Mutating a minibinder against an Activator of Hsp90 ATPase homolog 1-like protein

The target is an Activator of Hsp90 ATPase homolog 1-like protein from Bacillaceae.

Target sequence: MKRKLEQTQVKELLIAQYDFLVDAPTEYVFKCVNDDEMILQWNDHLVENVYESPEDQLNPKAGSRFKSVQLIEKKKFTVDAVLTVYEPPYRVDVSAETKEGTSTTSYQLSREGGYTRLMIEVTMIPSNWFYRMNARLFGWAARMMYLEQFEKLEKFCEENYTHNWDSSQ

Starting binder sequence: MSELERLKKFLEKLKKVNPDLFDIMSAFLGREVDFDLKEEKGKEGKIKILEKAIEIGEVFYDVDPSESVLAMIELAKEALKKLR

Backbone model:
Amino acid sequence: MKRKLEQTQVKELLIAQYDFLVDAPTEYVFKCVNDDEMILQWNDHLVENVYESPEDQLNPKAGSRFKSVQLIEKKKFTVDAVLTVYEPPYRVDVSAETKEGTSTTSYQLSREGGYTRLMIEVTMIPSNWFYRMNARLFGWAARMMYLEQFEKLEKFCEENYTHNWDSSQ
Amino acid sequence: MSELERLKKFLEKLKKVNPDLFDIMSAFLGREVDFDLKEEKGKEGKIKILEKAIEIGEVFYDVDPSESVLAMIELAKEALKKLR
């Protein structure tokens, strides 16, 4: 399998990369990127994630699959997703599989004093050359739109932590 | 349809719709360079980028309908509304 993939595989594209210094604890930032209830509060497009069972939602692990339902401009899009890396509280990678290829959003967290360094990387492995061309053409627009959403994530982490986490502790 | 046939159809349709954008895209594809956004900075530059993305995306969708391209077109339209 691996030799076959290397002979036919289109090179991975780096679509976008972001680096935030978040004024919130690492465990909290991880919840913001991992927990559906948190994601629904900052992500403008997520409607729901549908799991095969409640156990899959409550006990996520590398290989866990779900369907992500998103609403963009009154149109629903459903994507097959898999957690390709799950290493709480430091890393989660979510991969979306489509006919055009597999895109991955990687959230990598580390502690920096009282802050959390949040590195976000969006990559894609196109299924073929034509779809690679498509990904390259949209990449510059996508980077701008991803930035808007991830700035909302950063702001949400800081504001929601101060309001909800400190008051309960 | 083969990858090459899709490319040819895409370029033919793009040439009819927007010859200037066709010239830019042909040079971009032939040189394997990243698209340079610095000339279109600011709010007005962002609007022009999004308009080009939608136009290119619609031609792609016409050649090979896909949910990913449609989603990207709709995201670009959404972003355009926010800038106006």

Every structure and every effect on binding described here is a computed prediction, not a measurement.

Round 1. Q: True or false: F to Y at position 60 is predicted to cost the binder some of its binding. A: True, and the predicted loss is large. In binder helix 3, F60 rests against target F130, M133, N134 and L137. Y60 instead hydrogen-bonds to target N128 and touches W129 and F130, and the binder shifts. The added hydroxyl probably suits the original, mostly nonpolar site poorly. The starting design remains the incumbent, the best so far.

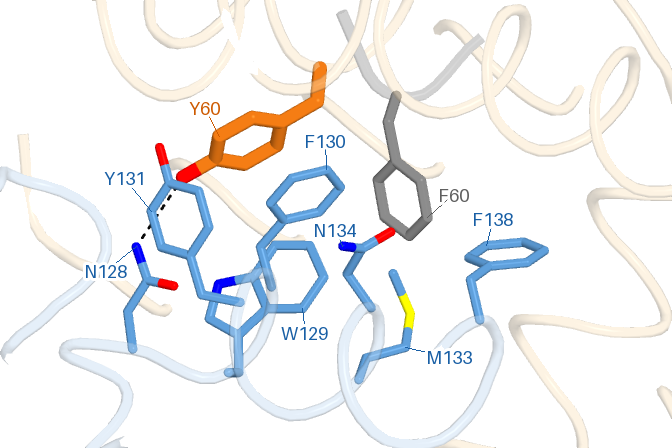
F to Y at position 60 near target N128, W129, F130 and M133, with the old side chain gray, the new one orange and target residues blue. The close-ups each come from a single predicted structure, whose polar contacts are dashed; the text follows the consensus of the predictions, so the two can differ.

Round 2. Q: What happens to predicted affinity when R to M at position 6 is introduced? A: It holds about steady. Either side chain in helix 1 lies against target F130. Binder F10 also gains contact with that ring, and binder E32 forms a salt bridge with target R132, but these bring no clear benefit. The mutation is not kept.

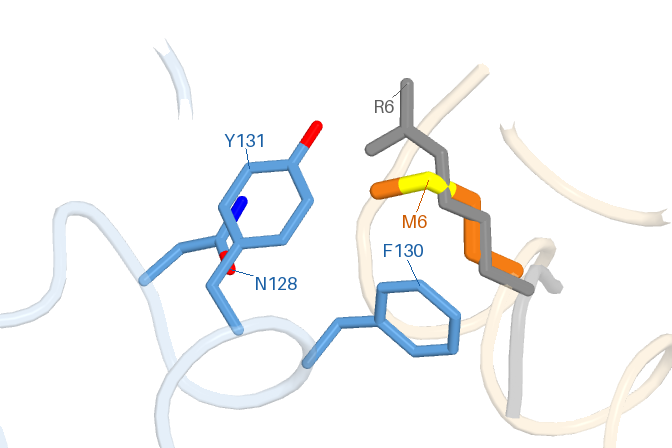
R to M at position 6, beside target N128, F130 and Y131.

Round 3. Q: Is the variant with E to Q at position 74 predicted to bind more tightly than the incumbent? A: No, about as tightly in the model. In helix 4, E74 forms a salt bridge with target K75 but sits near the like charge of target E73. Glutamine gives up the bridge and hydrogen-bonds to that glutamate's backbone. Losing an attraction and a repulsion together may roughly cancel. The incumbent stays.

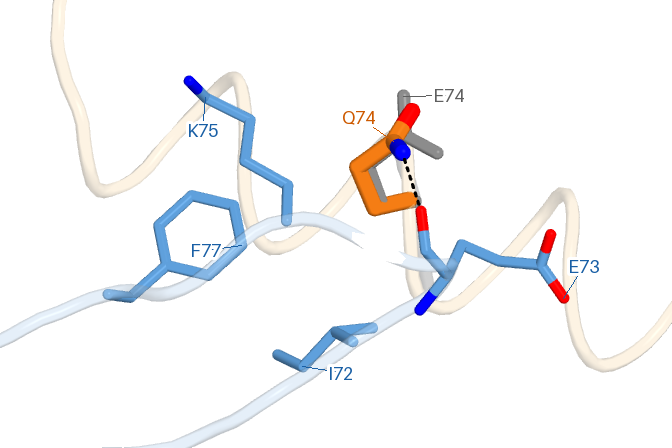
E to Q at position 74, with target I72, E73, K75 and F77.

Round 4. Q: With R to K at position 6, F to Y at position 22 and E to M at position 78, does the modelled binder hold on more tightly? A: Seemingly not; its predicted grip loosens. K6 still touches target F130, and position 22 in helix 2 has no consistent target contact either way. In helix 4, M78 stays against target H45 and E73 but lacks glutamate's hydrogen bond to H45. That loss may matter, though no mutation is isolated. All are discarded.

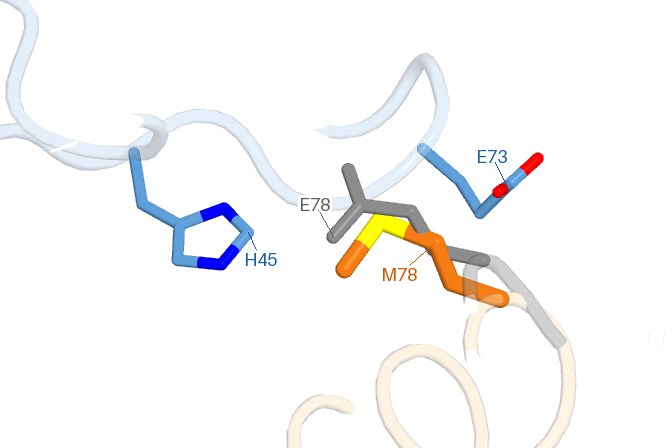
E to M at position 78, beside target H45 and E73.

Round 5. Q: What is the expected affinity change for L to I at position 7, D to E at position 23 and L to E at position 70? A: An increase is predicted. In helix 1, I7 keeps leucine's contacts with target W129 and M133 and adds F130. In helix 4, E70 stays against target F77 and gains a salt bridge with K75. Position 23 in helix 2 makes no lasting target contact. Closer nonpolar fit and charge pairing could both help, but their shares are unknown. All three mutations enter the new incumbent.

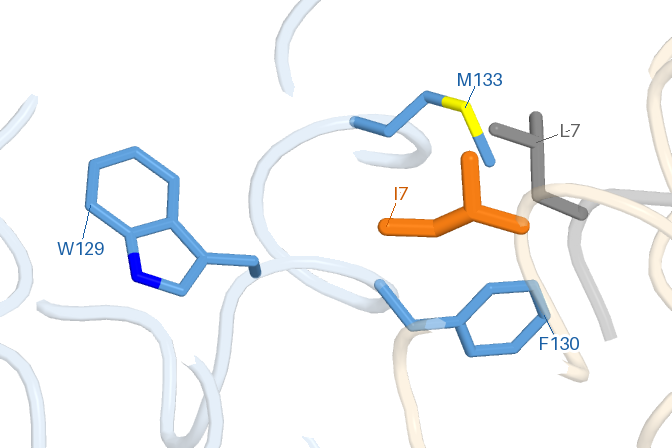
L to I at position 7, with target W129, F130 and M133.

Round 6. Q: True or false: F to M at position 60 would cost the binder some predicted binding. A: True, binding is lost in the model. Methionine reaches the same target residues, F130, M133, N134 and L137, so the contacts alone do not explain the drop. A rigid ring may fill this site better than a slim, flexible chain. F60 stays.

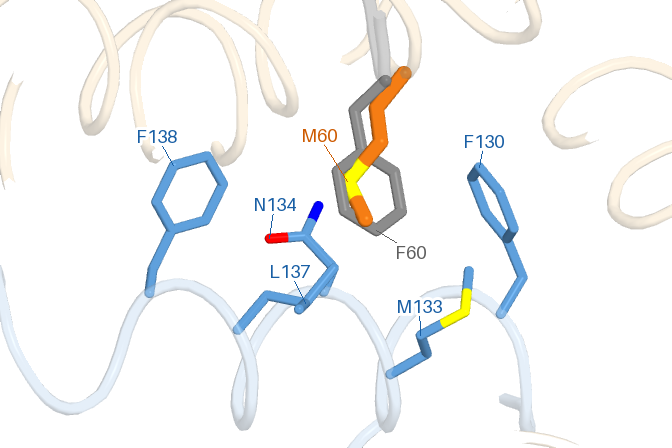
F to M at position 60, among target F130, M133, N134 and L137.

Round 7. Q: What happens to computed affinity when E to D at position 74 is introduced? A: It stays much the same. The shorter acid retains the salt bridge with target K75 and contact with I72 and E73, without the close approach of like charges. Elsewhere, binder K82 loses its bridge to target E148. Position 74 seems tolerant of similar polar residues, and the incumbent keeps E74.

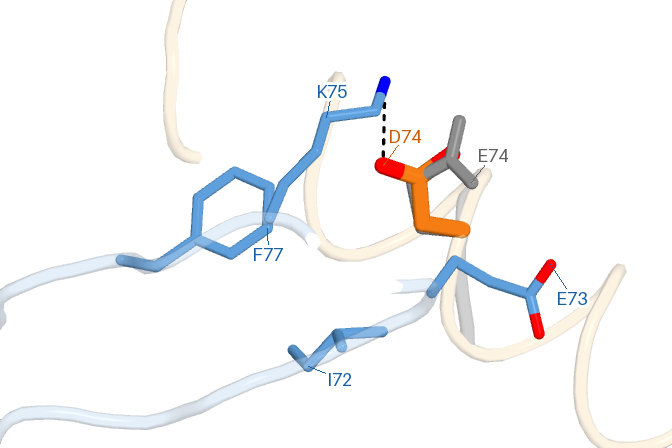
E to D at position 74, near target I72, E73, K75 and F77.

Round 8. Q: Is a variant with I to F at position 49, F to A at position 60 and E to D at position 78 expected to bind more tightly than the incumbent? A: No, it is predicted to bind far less tightly. In helix 3, I49 touches target W140, A141 and M144, whereas F49 reaches only W140. A60 merely grazes target F130 and N134. D78 loses the hydrogen bond to target H45 while remaining near negatively charged E73. Each loss could contribute, and none of the mutations is kept.

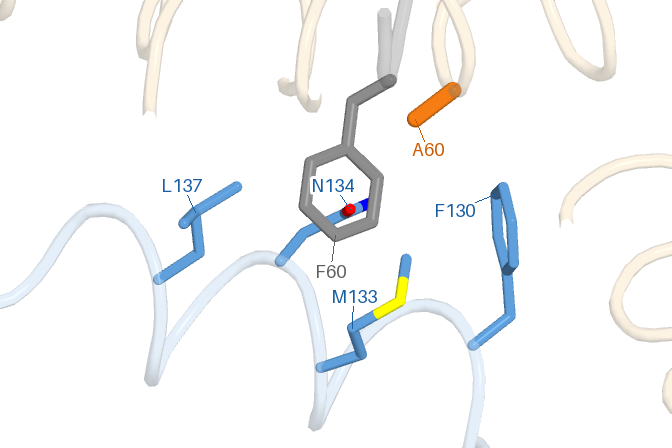
F to A at position 60, with target F130, M133, N134 and L137.

Round 9. Q: With R to F at position 6, does the modelled binder hold the target more tightly? A: Seemingly not; its predicted grip loosens sharply. F6 touches target F130 as arginine does, so that contact offers no explanation. Elsewhere, binder F10 loses target M133 and binder V33 loses a backbone hydrogen bond to target R136, while other contacts form. Perhaps the stiff ring disturbs the surrounding fit. The incumbent stands.

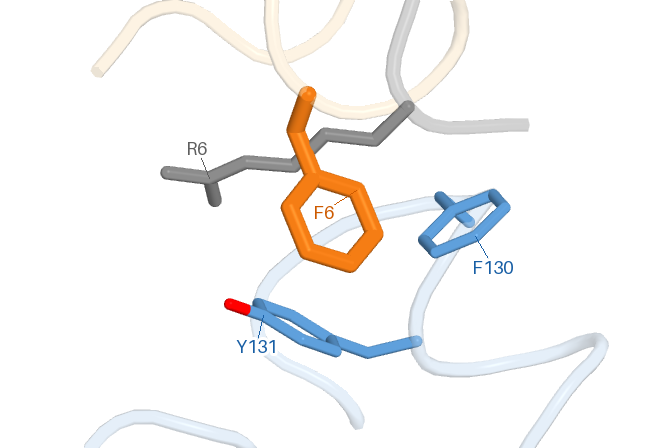
R to F at position 6, beside target F130 and Y131.

Round 10. Q: What affinity change is expected from R to Y at position 6, L to Y at position 29 and V to F at position 69? A: A predicted decrease. Y6 stays on target F130. In helix 2, L29 lies against target M133 and L137, but Y29 only brushes target L5 and W129. In helix 4, F69 replaces valine's faint contacts with packing against target F130, Y131 and N134, while binder D64 stops packing against the first two. The larger rings may disrupt existing contacts, though blame cannot be divided. None is carried forward.

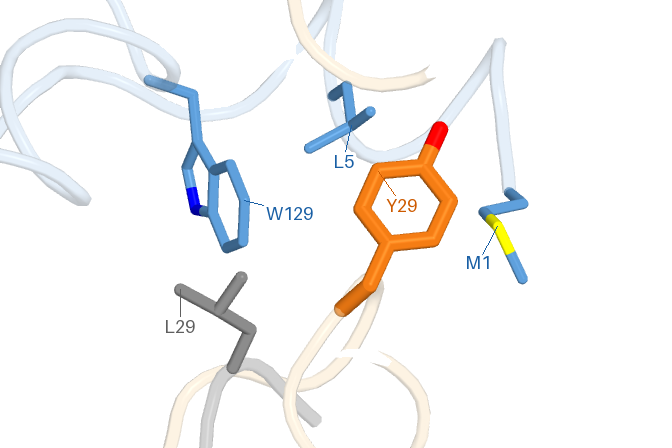
L to Y at position 29, with the designs superimposed and target M1, L5 and W129 drawn.

Round 11. Q: True or false: R to M at position 6 would cost the present incumbent some predicted binding. A: False; it gains binding in the model. M6 keeps arginine's contact with target F130, and binder L50 newly reaches target M145. A flexible nonpolar chain may suit the aromatic partner, yet the same mutation is neutral in round 2. Its benefit may therefore depend on the round 5 mutations, though the contacts do not show how. M6 joins the incumbent.

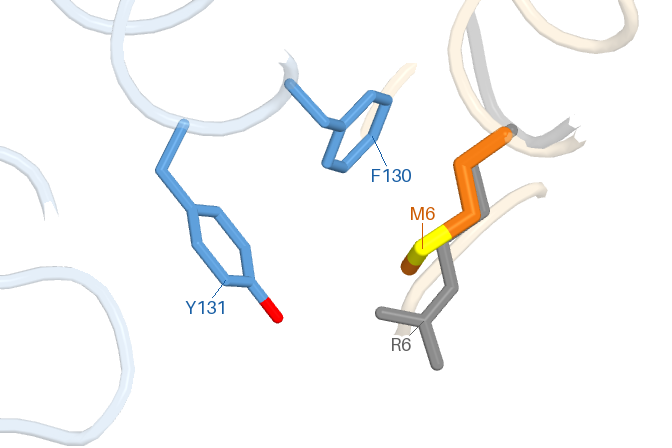
R to M at position 6, next to target F130 and Y131.

Round 12. Q: What happens to predicted affinity with E to K at position 3, I to V at position 49 and K to Y at position 82? A: It falls steeply. In the incumbent, E3 in helix 1 touches target N128 and W129, I49 meets target W140, A141 and M144, and K82 in helix 4 forms salt bridges with target D44 and E148. The variant cannot be placed reliably, so its contacts are unknown. Tyrosine's inability to form those bridges is only one possible cause. The incumbent stays.

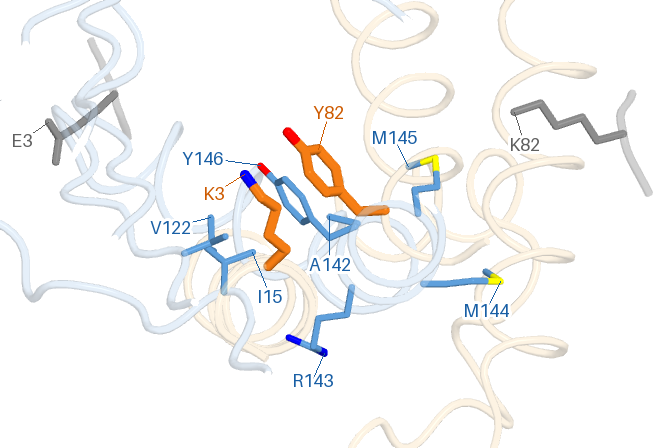
E to K at position 3 and K to Y at position 82, overlaid on the incumbent's pose, with target residues including I15, V122, M144 and M145.

Round 13. Q: Is a variant with L to V at position 29, F to M at position 60 and E to L at position 70 predicted to bind more tightly than the incumbent? A: No, far less tightly in the model. V29 scarcely reaches target M133 and loses both L137 and a backbone hydrogen bond to R136. M60 trades target F130 and M133 for F138, and L70 gives up the salt bridge with target K75. M60 is already unfavorable alone in round 6, and the others may add to the cost. All are dropped.

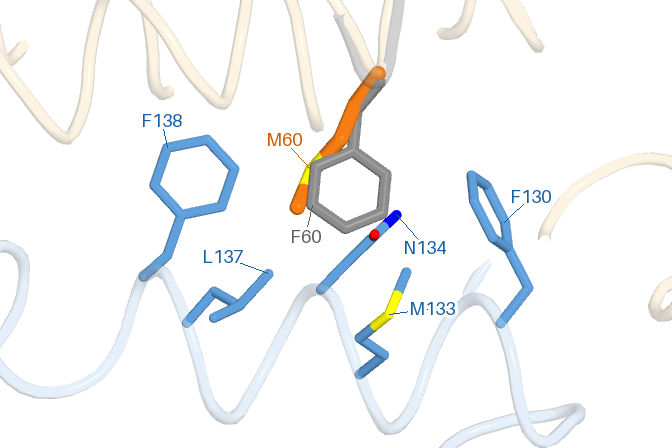
F to M at position 60, near target F130, M133, N134, L137 and F138.

Round 14. Q: With A to K at position 53, does the modelled binder hold on more tightly? A: Seemingly not; its predicted grip is much looser. In helix 3, A53 sits against target F138. Lysine instead meets target L137 and W140, the binder shifts, and its I7 loses target W129 and M133. A long, charged side chain probably fits this nonpolar spot poorly. A53 stays.

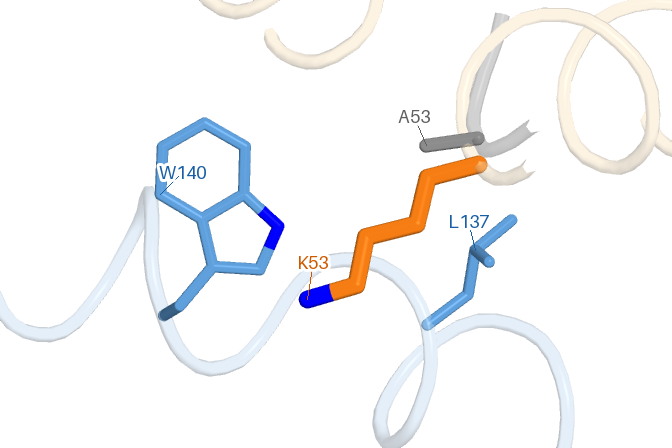
A to K at position 53, with the designs superimposed beside target L137 and W140.

Round 15. Q: What is the expected affinity change for S to G at position 68? A: None to speak of is predicted. Early in helix 4, S68 touches and hydrogen-bonds to target E100. Glycine bonds to it through the backbone, as binder V69 now does too, which may compensate for the missing hydroxyl. Binder L29 and D34 lose polar links to target R136 without evident net cost. The incumbent keeps S68.

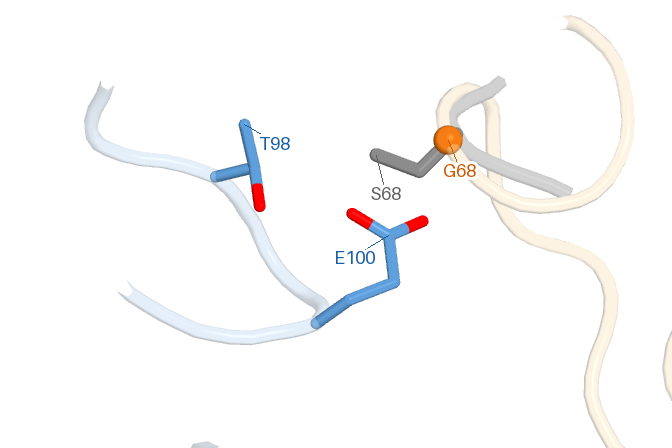
S to G at position 68, near target T98 and E100.

Round 16. Q: True or false: M to N at position 72 is expected to cost the binder some binding. A: True, predicted binding weakens. Both side chains in helix 4 touch target F138, but short, polar asparagine is probably a poorer partner for the ring. Binder L37 also loses target W140, and binder L50 loses target M145. M72 stays.

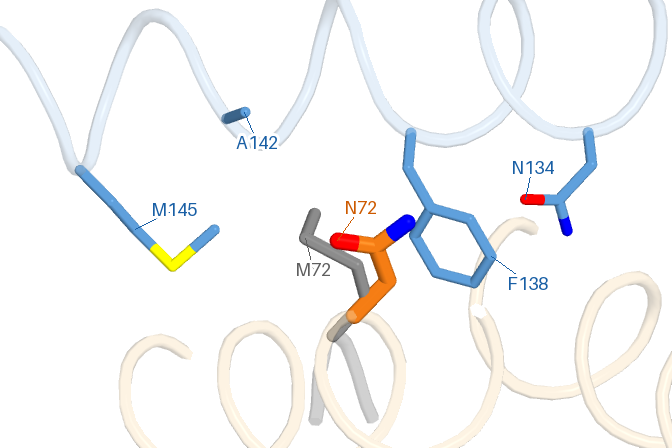
M to N at position 72, among target N134, F138, A142 and M145.

The best design overall is the incumbent from round 11, predicted to bind far better than the start. It carries R to M at position 6, L to I at position 7, D to E at position 23 and L to E at position 70.

Final binder sequence: MSELEMIKKFLEKLKKVNPDLFEIMSAFLGREVDFDLKEEKGKEGKIKILEKAIEIGEVFYDVDPSESVEAMIELAKEALKKLR

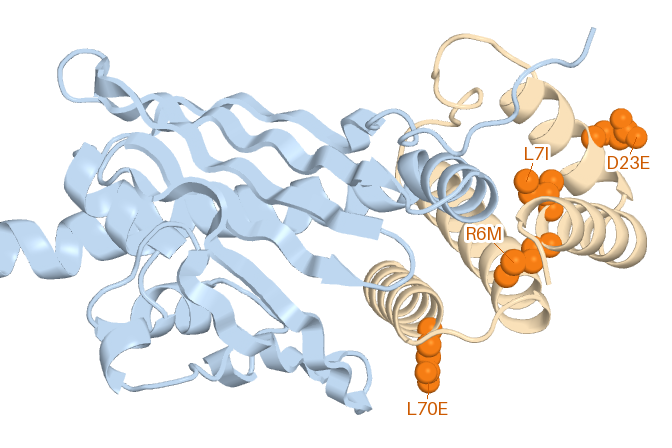
The whole final complex, with the target pale blue, the binder pale orange and side chains that differ from the start as orange spheres.

The predictions favor a binder that covers the target's helical surface from W129 to M145 with nonpolar side chains. Binder I7, F10, L29, I49, L50, A53, F60 and M72 supply much of that cover. Single mutations support phenylalanine over tyrosine or methionine at 60, small alanine over lysine at 53, and methionine over asparagine at 72. At 6, flexible methionine is favored once I7, E23 and E70 are present, while phenylalanine is best avoided.

Around this core, the favored design pairs binder D64 with target K99, binder E70 with target K75, binder E78 with target H45, and binder K82 with target D44 and E148. Position 74 tolerates glutamine or aspartate, and position 68 tolerates glycine. The predictions also lean toward keeping aliphatic L29 and I49, glutamates at 70 and 78, and lysine at 82, although that evidence comes only from combined mutations.